# A minibinder against an integron gene cassette protein

The binder covered a surface of strands and loops on an integron gene cassette protein from Sphingomonadales. This surface offered an isoleucine on a strand and a phenylalanine on a loop, set among glycines and acidic side chains.

Target sequence: MLKKMIPIVTVSLIAAPVLAQPRYSGGNEPVTLSASETDPCSYGVIVELAPETTISVYPGASEELEAIGELAEATPVWVCETSNDEQMVGIIYATYHGEDCEVSSPVAEDTDYFGPCDSGWVMAQDVELLAG

Starting binder, 94 residues: GLDDFSPAERRAILSAEGVDEPDGEPLLVRAMLDALSDEERDEVEADAERIGDFGASRLVALRFAAQRVLARTPAGKALLQAISALRRRWRRRR

Modelled complex:
């Protein structure tokens, strides 16, 4: 069980030591929504070669990272960010059927996504965009 | 940078061991967990075990599990935003 060990600093605001990121820092942070005139994300679905398999979800834009989850074929996703090498995409996806992920409107400034839906990174080849 | 922390906090950050990430991540995760109720921490522990089964380190698993629970409330989102801003600031420095 964690204890309340920080005397005063935790009271004033959030204690916030710095984090080191692997080479691909995007996944050690929530997927970022980019400011624009249009919706920040594109709708798609998870696709796989083999039935009843899943694809891995990563905490960052690198397949060298250890996975944090998995998604089944046909899972709806919102694609909101692309890695610099275009091998991976940052996605947002519902945690239960019918959840509104709040990504269907433009954002005024670049904003980290913290919910309500889940987010993470997947191989770009595992997503098929549906709306154009 | 580290100048934003008290001497005691800097010593704790610099002496952290058993993680591949820099010195500050265990403190951030502890702060995130401290912001949760006992019930929420139990949920985080269970979810972190599930995430770890995919191969993530325990520290990463706890962070991601805690983020999911914190994101459920405006107060938790505000904490996550502050943490993310600090991560961006420190990452740009180093």
């Amino acid at each position: 069980m964690l204890k309340k060990m920080i005397p005063i600093v935790t009271v004033s605001l959030i204690a916030a030591p710095v984090l080191a990121q692997p080479r691909y820092s995007g996944g050690n942070e929530p997927v970022t929504l980019s400011a624009s005139e249009t919706d920040p994300c594109s709708y798609g679905v998870i696709v796989e070669l083999a039935p009843e398999t899943t694809i891995s979800v990563y905490p960052g834009a690198s397949e060298e990272l250890e996975a944090i989850g998995e998604l089944a074929e046909a899972t709806p996703v919102w694609v909101c960010e692309t890695s610099n090498d275009e091998q991976m995409v940052g996605i947002i996806y519902a945690t239960y059927h019918g959840e509104d992920c709040e990504v269907s409107s433009p954002v005024a400034e670049d904003t980290d996504y913290f919910g309500p839906c889940d987010s993470g990174w997947v191989m770009a080849q595992d997503v098929e965009l549906l709306a154009g | 940078g580290l100048d934003d922390f008290s001497p005691a906090e800097r010593r704790a950050i610099l002496s952290a061991e058993g993680v591949d990430e820099p010195d500050g991540e265990p403190l951030l995760v502890r702060a995130m967990l401290d912001a949760l109720s006992d019930e929420e921490r139990d949920e985080v522990e269970a979810d972190a075990e599930r995430i770890g089964d995919f191969g993530a380190s325990r520290l990463v698993a706890l962070r991601f599990a805690a983020q999911r629970v914190l994101a459920r409330t405006p107060a938790g989102k505000a904490l996550l935003q502050a943490i993310s801003a600090l991560r961006r600031r420190w990452r740009r420095r180093r």

Helices 3 and 4 of the binder met the target around Ile68, while helix 5 lay along the target loop carrying Asp112 and Phe114. All structures and binding outcomes here were computed, not measured. Every mutation was made in the binder, and each variant was built on and compared with the running best.

## Helix 4 and the preceding loop

A71G removed a helix 4 methyl group that grazed the target's Phe114 and Gly115. On this prediction, it made binding much stronger, and the variant became the running best. Gly71 remained just as lightly engaged, but the pose shifted: binder Ser57 gained a hydrogen bond to target Glu66, and binder Phe64 reached target Glu29. Losing the methyl may have let the helix settle differently.

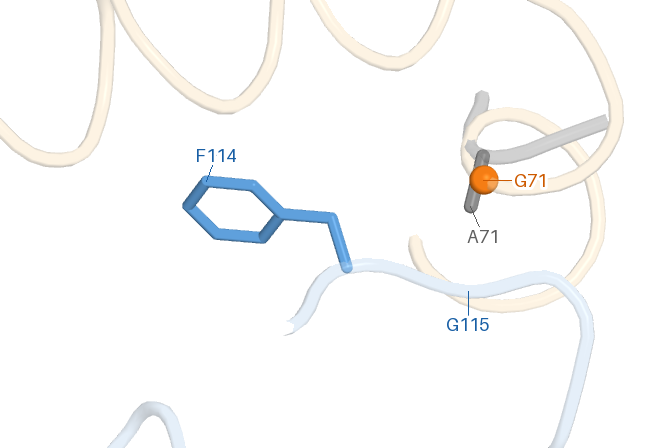
A71G beside target Phe114 and Gly115, with the old side chain gray, the new one orange and target residues blue. These views use one predicted model apiece and draw its polar contacts as dashes; some don't hold up in repeat predictions, and the text doesn't count them.

F64Y added a hydroxyl to a ring that rested on the target's Glu29, Pro59 and Ile68. The predicted outcome was little change in engagement, and Phe64 stayed. Tyrosine kept Ile68 and hydrogen-bonded to the backbone of target Ser119, but left Glu29 and Pro59, so gains and losses may have cancelled.

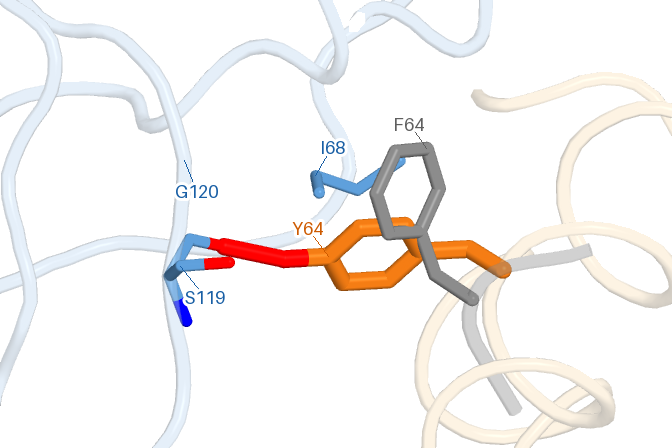
F64Y with target Ile68, Ser119 and Gly120, the old binder overlaid on the new pose.

A56L enlarged a loop residue that brushed the target's Glu66 and Ala67. Predicted affinity fell sharply, and the mutation was dropped. No reliable complex emerged, perhaps because the loop lay too close to the target to admit a leucine.

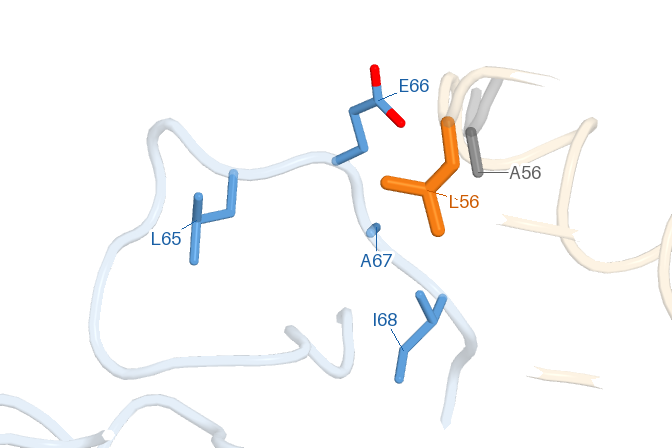
A56L near target Glu66 and Ala67, placed on the earlier pose.

R63V replaced a helix 4 arginine in faint contact with target Glu29. The modelled complex was far less stable, so Arg63 stayed. The variant had no dependable binding arrangement. Valine removed a positive charge near an acidic surface and is a poor helix former, and either could have mattered.

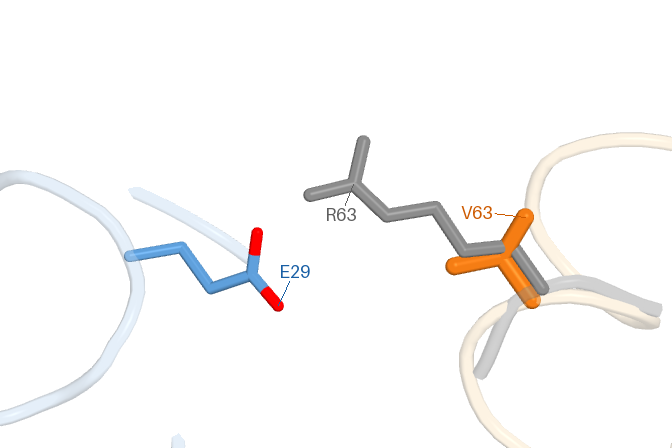
R63V near target Glu29, placed on the earlier pose.

## Helix 3 against the target strand

F54L changed a helix 3 ring that lay across target residues Ala67 to Glu70. Grafting it onto the running best improved the predicted grip, and it was carried forward. Leucine gave up Ala67 but still covered Ile68, Gly69 and Glu70, while binder Arg68 gained a hydrogen bond to the backbone of target Ile68. The smaller hydrophobe probably allowed a closer fit against the strand.

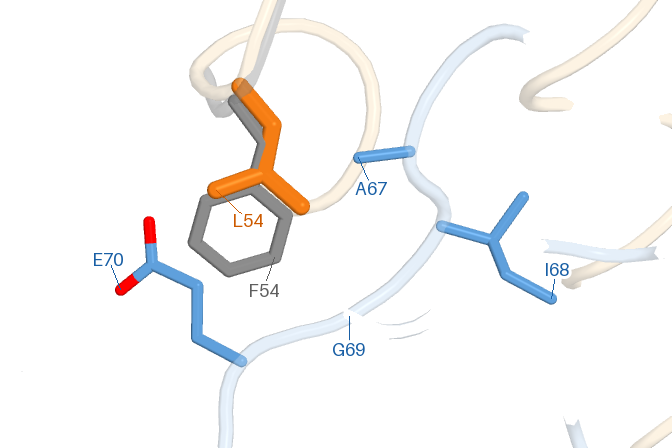
F54L against target Ala67 to Glu70, the old binder overlaid on the new pose.

L54M and R63T came together, replacing the leucine on that strand and the arginine near target Glu29. On this prediction, binding was much weaker, and neither was kept. Met54 covered the same residues and Thr63 met target Asn28, but binder Val60 left target Glu66 and binder Arg68 lost its backbone hydrogen bond. Neither mutation could be blamed alone, although losing Arg63 had been costly before.

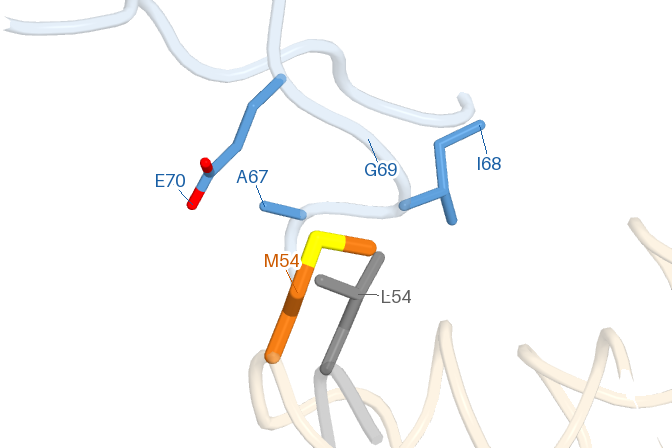
L54M against target Ala67 to Glu70.

## Helix 5 and the Phe114 loop

R92E reversed a charge near the binder's C-terminus that had no lasting contact with the target. Predicted engagement was essentially unchanged, and the running best stood. Glutamate also found no partner, as suited a position outside the interface.

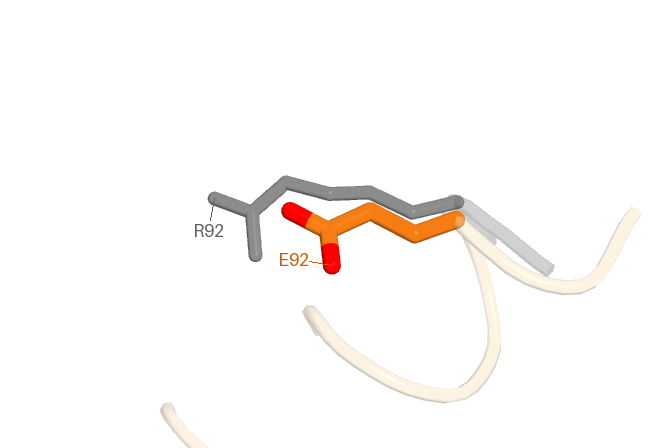
R92E, with no target residue near enough to draw.

L80P replaced a leucine that leaned on target Phe114. Predicted affinity dropped steeply, and leucine was retained. Proline still touched Phe114, but binder Ser57 and Val60 both lost target Glu66. Lacking a backbone amide hydrogen, proline probably distorted helix 5 and displaced the binder.

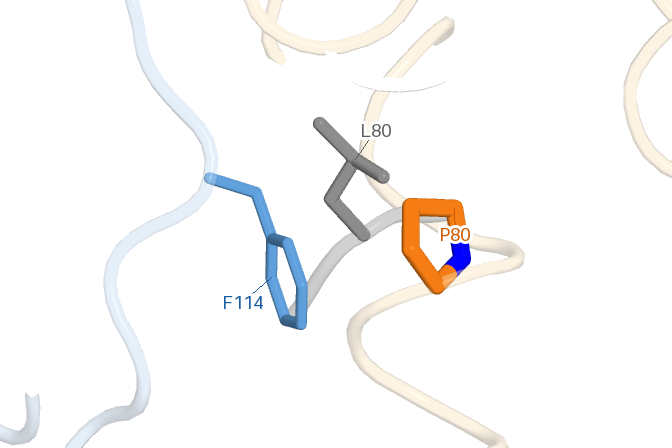
L80P beside target Phe114, the old binder overlaid on the new pose.

S84Y replaced a serine that hydrogen-bonded to target Asp112 and touched Phe114. The computed complex was much less stable, and the variant was set aside. Tyrosine lay against target Pro30, Asp112 and Phe114 without that hydrogen bond, and the binder lost both the Val60 contact and the Arg68 backbone bond. The rigid ring may have levered the binder out of position.

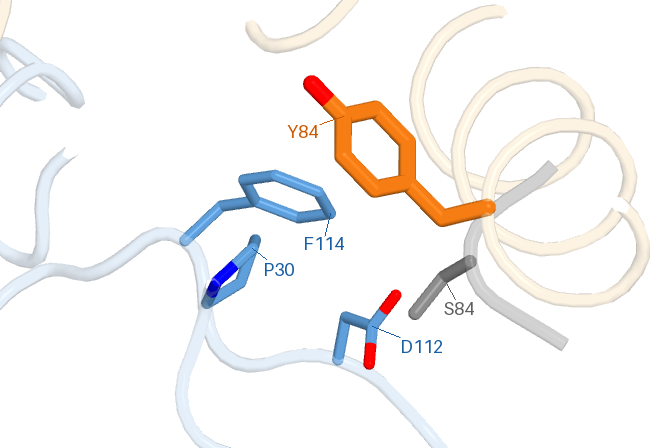
S84Y among target Pro30, Asp112 and Phe114, the old binder overlaid on the new pose.

## Across the three contacting helices

L54R put a charge in place of the leucine covering target Ile68, Gly69 and Glu70. It greatly loosened the predicted grip and was not kept. Arginine only skimmed Gly69, and a new salt bridge from binder Arg87 to target Glu29 did not compensate. Despite the neighbouring Glu70, this spot appeared to need hydrophobic packing.

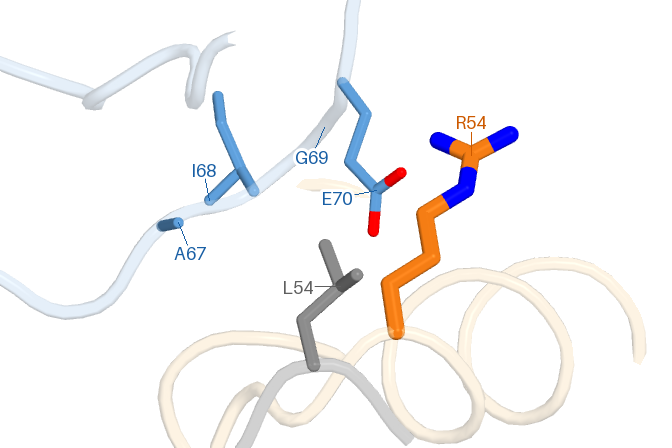
L54R beside target Ala67 to Glu70.

Q67N shortened a helix 4 glutamine that lightly touched target Phe114. On this prediction, binding was far weaker, so Gln67 stayed. The complex could not be modelled with confidence. So slight a contact did not explain the loss, though asparagine's shorter reach and lower helix propensity may have contributed.

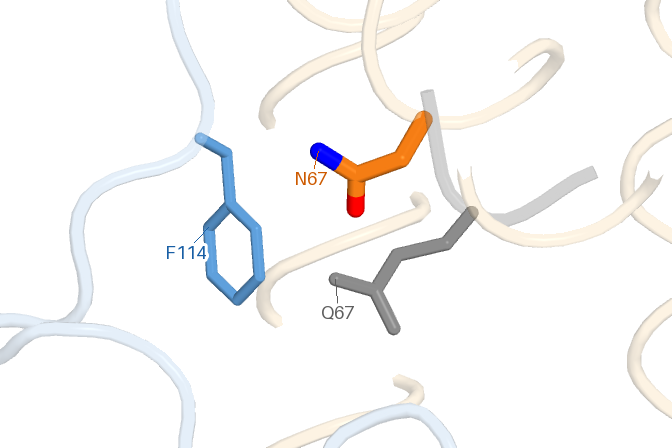
Q67N near target Phe114.

R63L and R68V removed two helix 4 arginines. Arg63 grazed target Glu29, while Arg68 formed a salt bridge with target Asp118 and bonded to the Ile68 backbone. The outcome was a large predicted loss, and both arginines stayed. No trustworthy pose remained. Valine could not reproduce Arg68's polar bonds, but every replacement of Arg63 had also accompanied a loss, so the effects were inseparable.

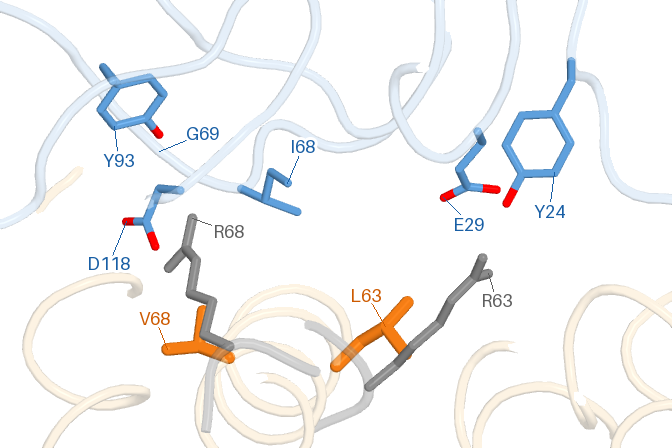
R68V and R63L near target Glu29, Ile68 and Asp118, placed on the earlier pose.

R88H replaced a helix 5 arginine salt-bridged to target Asp112. Predicted affinity stayed about the same, and the running best was unchanged. Histidine made no lasting contact, while binder Arg91 gained a hydrogen bond to the backbone of target Asn28. The bridge seemed dispensable, or was offset by that bond.

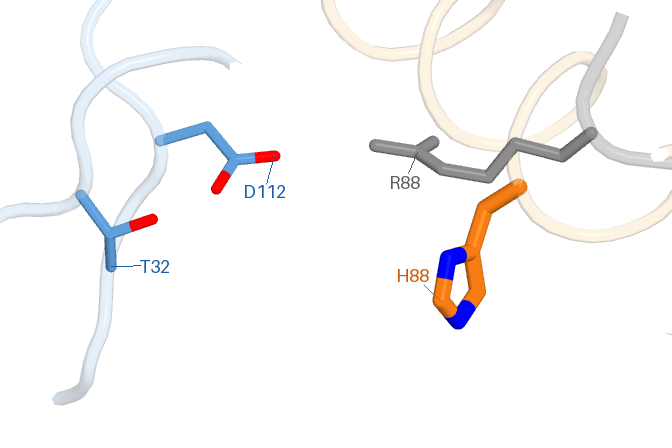
R88H near target Thr32 and Asp112.

## Positions bordering Ile68 and Phe114

D47E lengthened a helix 3 aspartate that had no regular target partner. The modelled complex was more stable, and this variant became the running best. The pose shifted and Glu47 sat near target Asp118, a like-charge pairing that did not explain the gain. Glutamate's greater helix propensity was one possible cause.

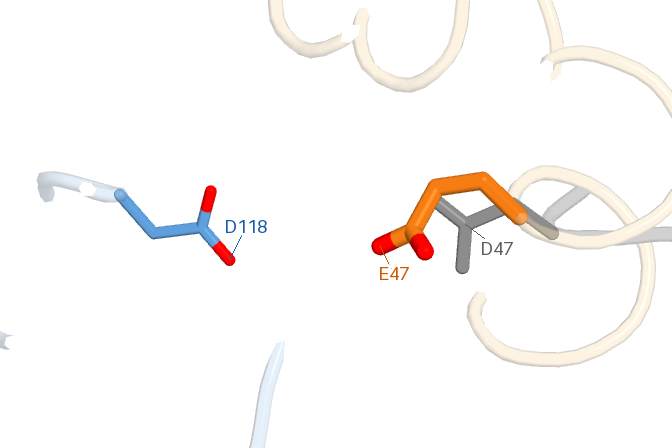
D47E near target Asp118.

S84M again replaced the serine that bonded to target Asp112 and touched Phe114. It left the predicted grip about the same and was not adopted. Methionine kept only the Phe114 contact. The hydrogen bond was apparently expendable, so tyrosine's earlier cost more likely arose from its rigid bulk.

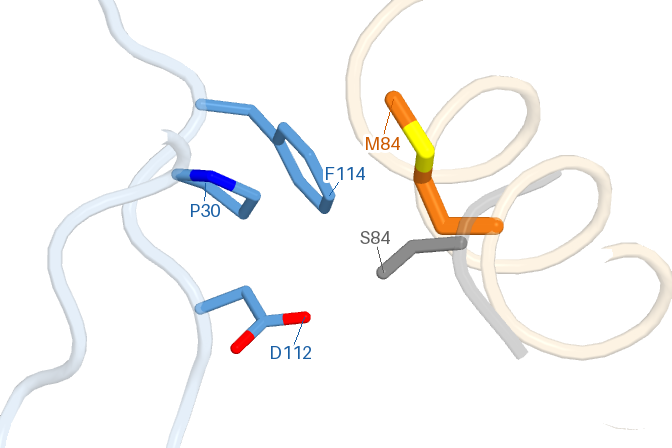
S84M among target Pro30, Asp112 and Phe114.

A56F put a ring on the loop alanine bordering target Glu66 and Ala67. On this prediction, binding was much weaker, and alanine remained. As with leucine, no credible pose formed, again suggesting too little room.

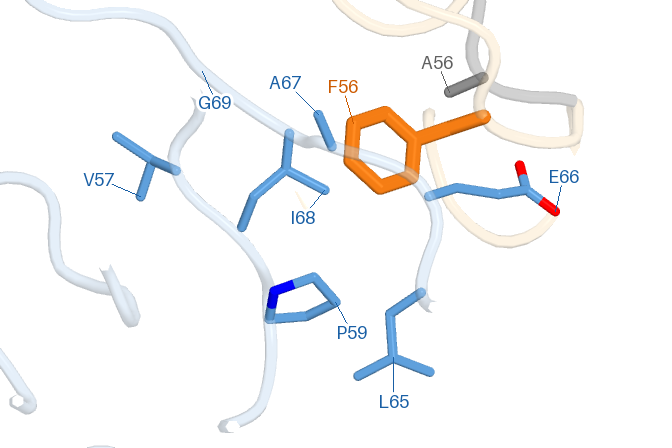
A56F near target Pro59 and Leu65 to Gly69, placed on the earlier pose.

F64N and R92E were combined, changing the ring that had rested on target Glu29, Pro59 and Ile68, along with the unengaged arginine. Predicted engagement improved, and both were kept. Asn64 touched only Ile68, Glu92 remained free, and target Asn28 gained a hydrogen bond from binder Gln67 and packing from binder Arg87. Since R92E alone had been neutral on an earlier design, F64N was the likelier cause, perhaps by letting the binder settle toward Asn28.

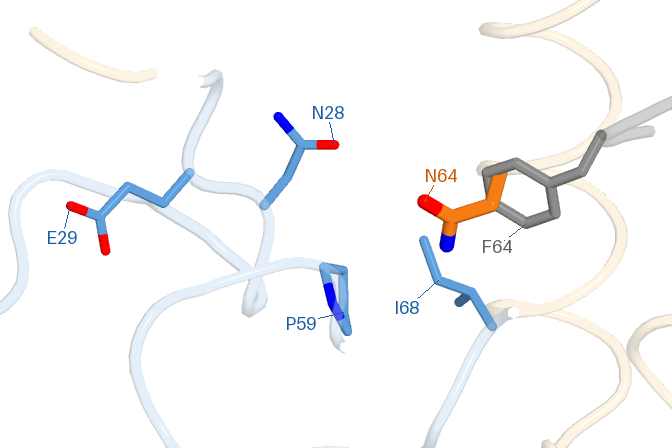
F64N among target Asn28, Glu29, Pro59 and Ile68.

## The whole interface

The overall best design carried D47E, F54L, F64N, A71G and R92E. Its interface was modelled with confidence, and its predicted binding was far better than that of the start.

Final binder: GLDDFSPAERRAILSAEGVDEPDGEPLLVRAMLDALSDEERDEVEAEAERIGDLGASRLVALRNAAQRVLGRTPAGKALLQAISALRRRWRERR

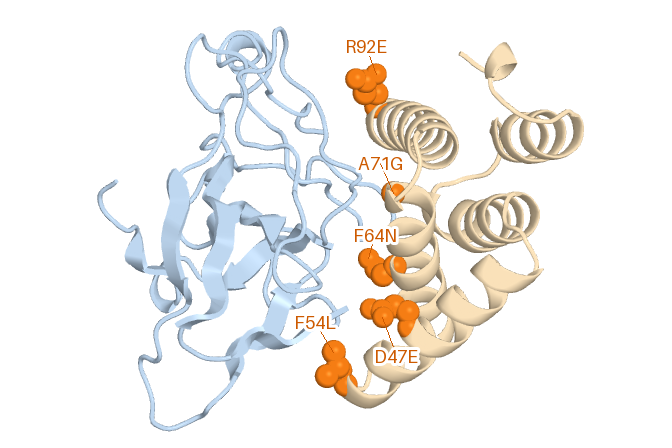
The final complex, with the target pale blue, the binder pale orange and the changed side chains as orange spheres.

The predictions favored compact hydrophobic cover for the target's Ile68 strand, supplied by binder Ile51 and Leu54, with binder Arg68 reaching its backbone and target Asp118. Binder Ser57 and Val60 held target Glu66. On helix 5, Leu80, Gln81 and Ser84 surrounded target Phe114, and Lys77 paired with target Glu102. Long polar side chains were preferred at binder positions 63 and 67, where arginine and glutamine ultimately hydrogen-bonded to the target's Gly26 backbone and Asn28.

Elsewhere in the binder, the predictions favored small residues at 56 and 71, glutamate at 47 and probably asparagine at 64. Positions 88 and 92 tolerated the changes tried, and 84 accepted a flexible methionine. The changes to avoid were bulk at 56, arginine at 54, tyrosine at 84, proline at 80, shortening Gln67 and stripping the arginines from helix 4.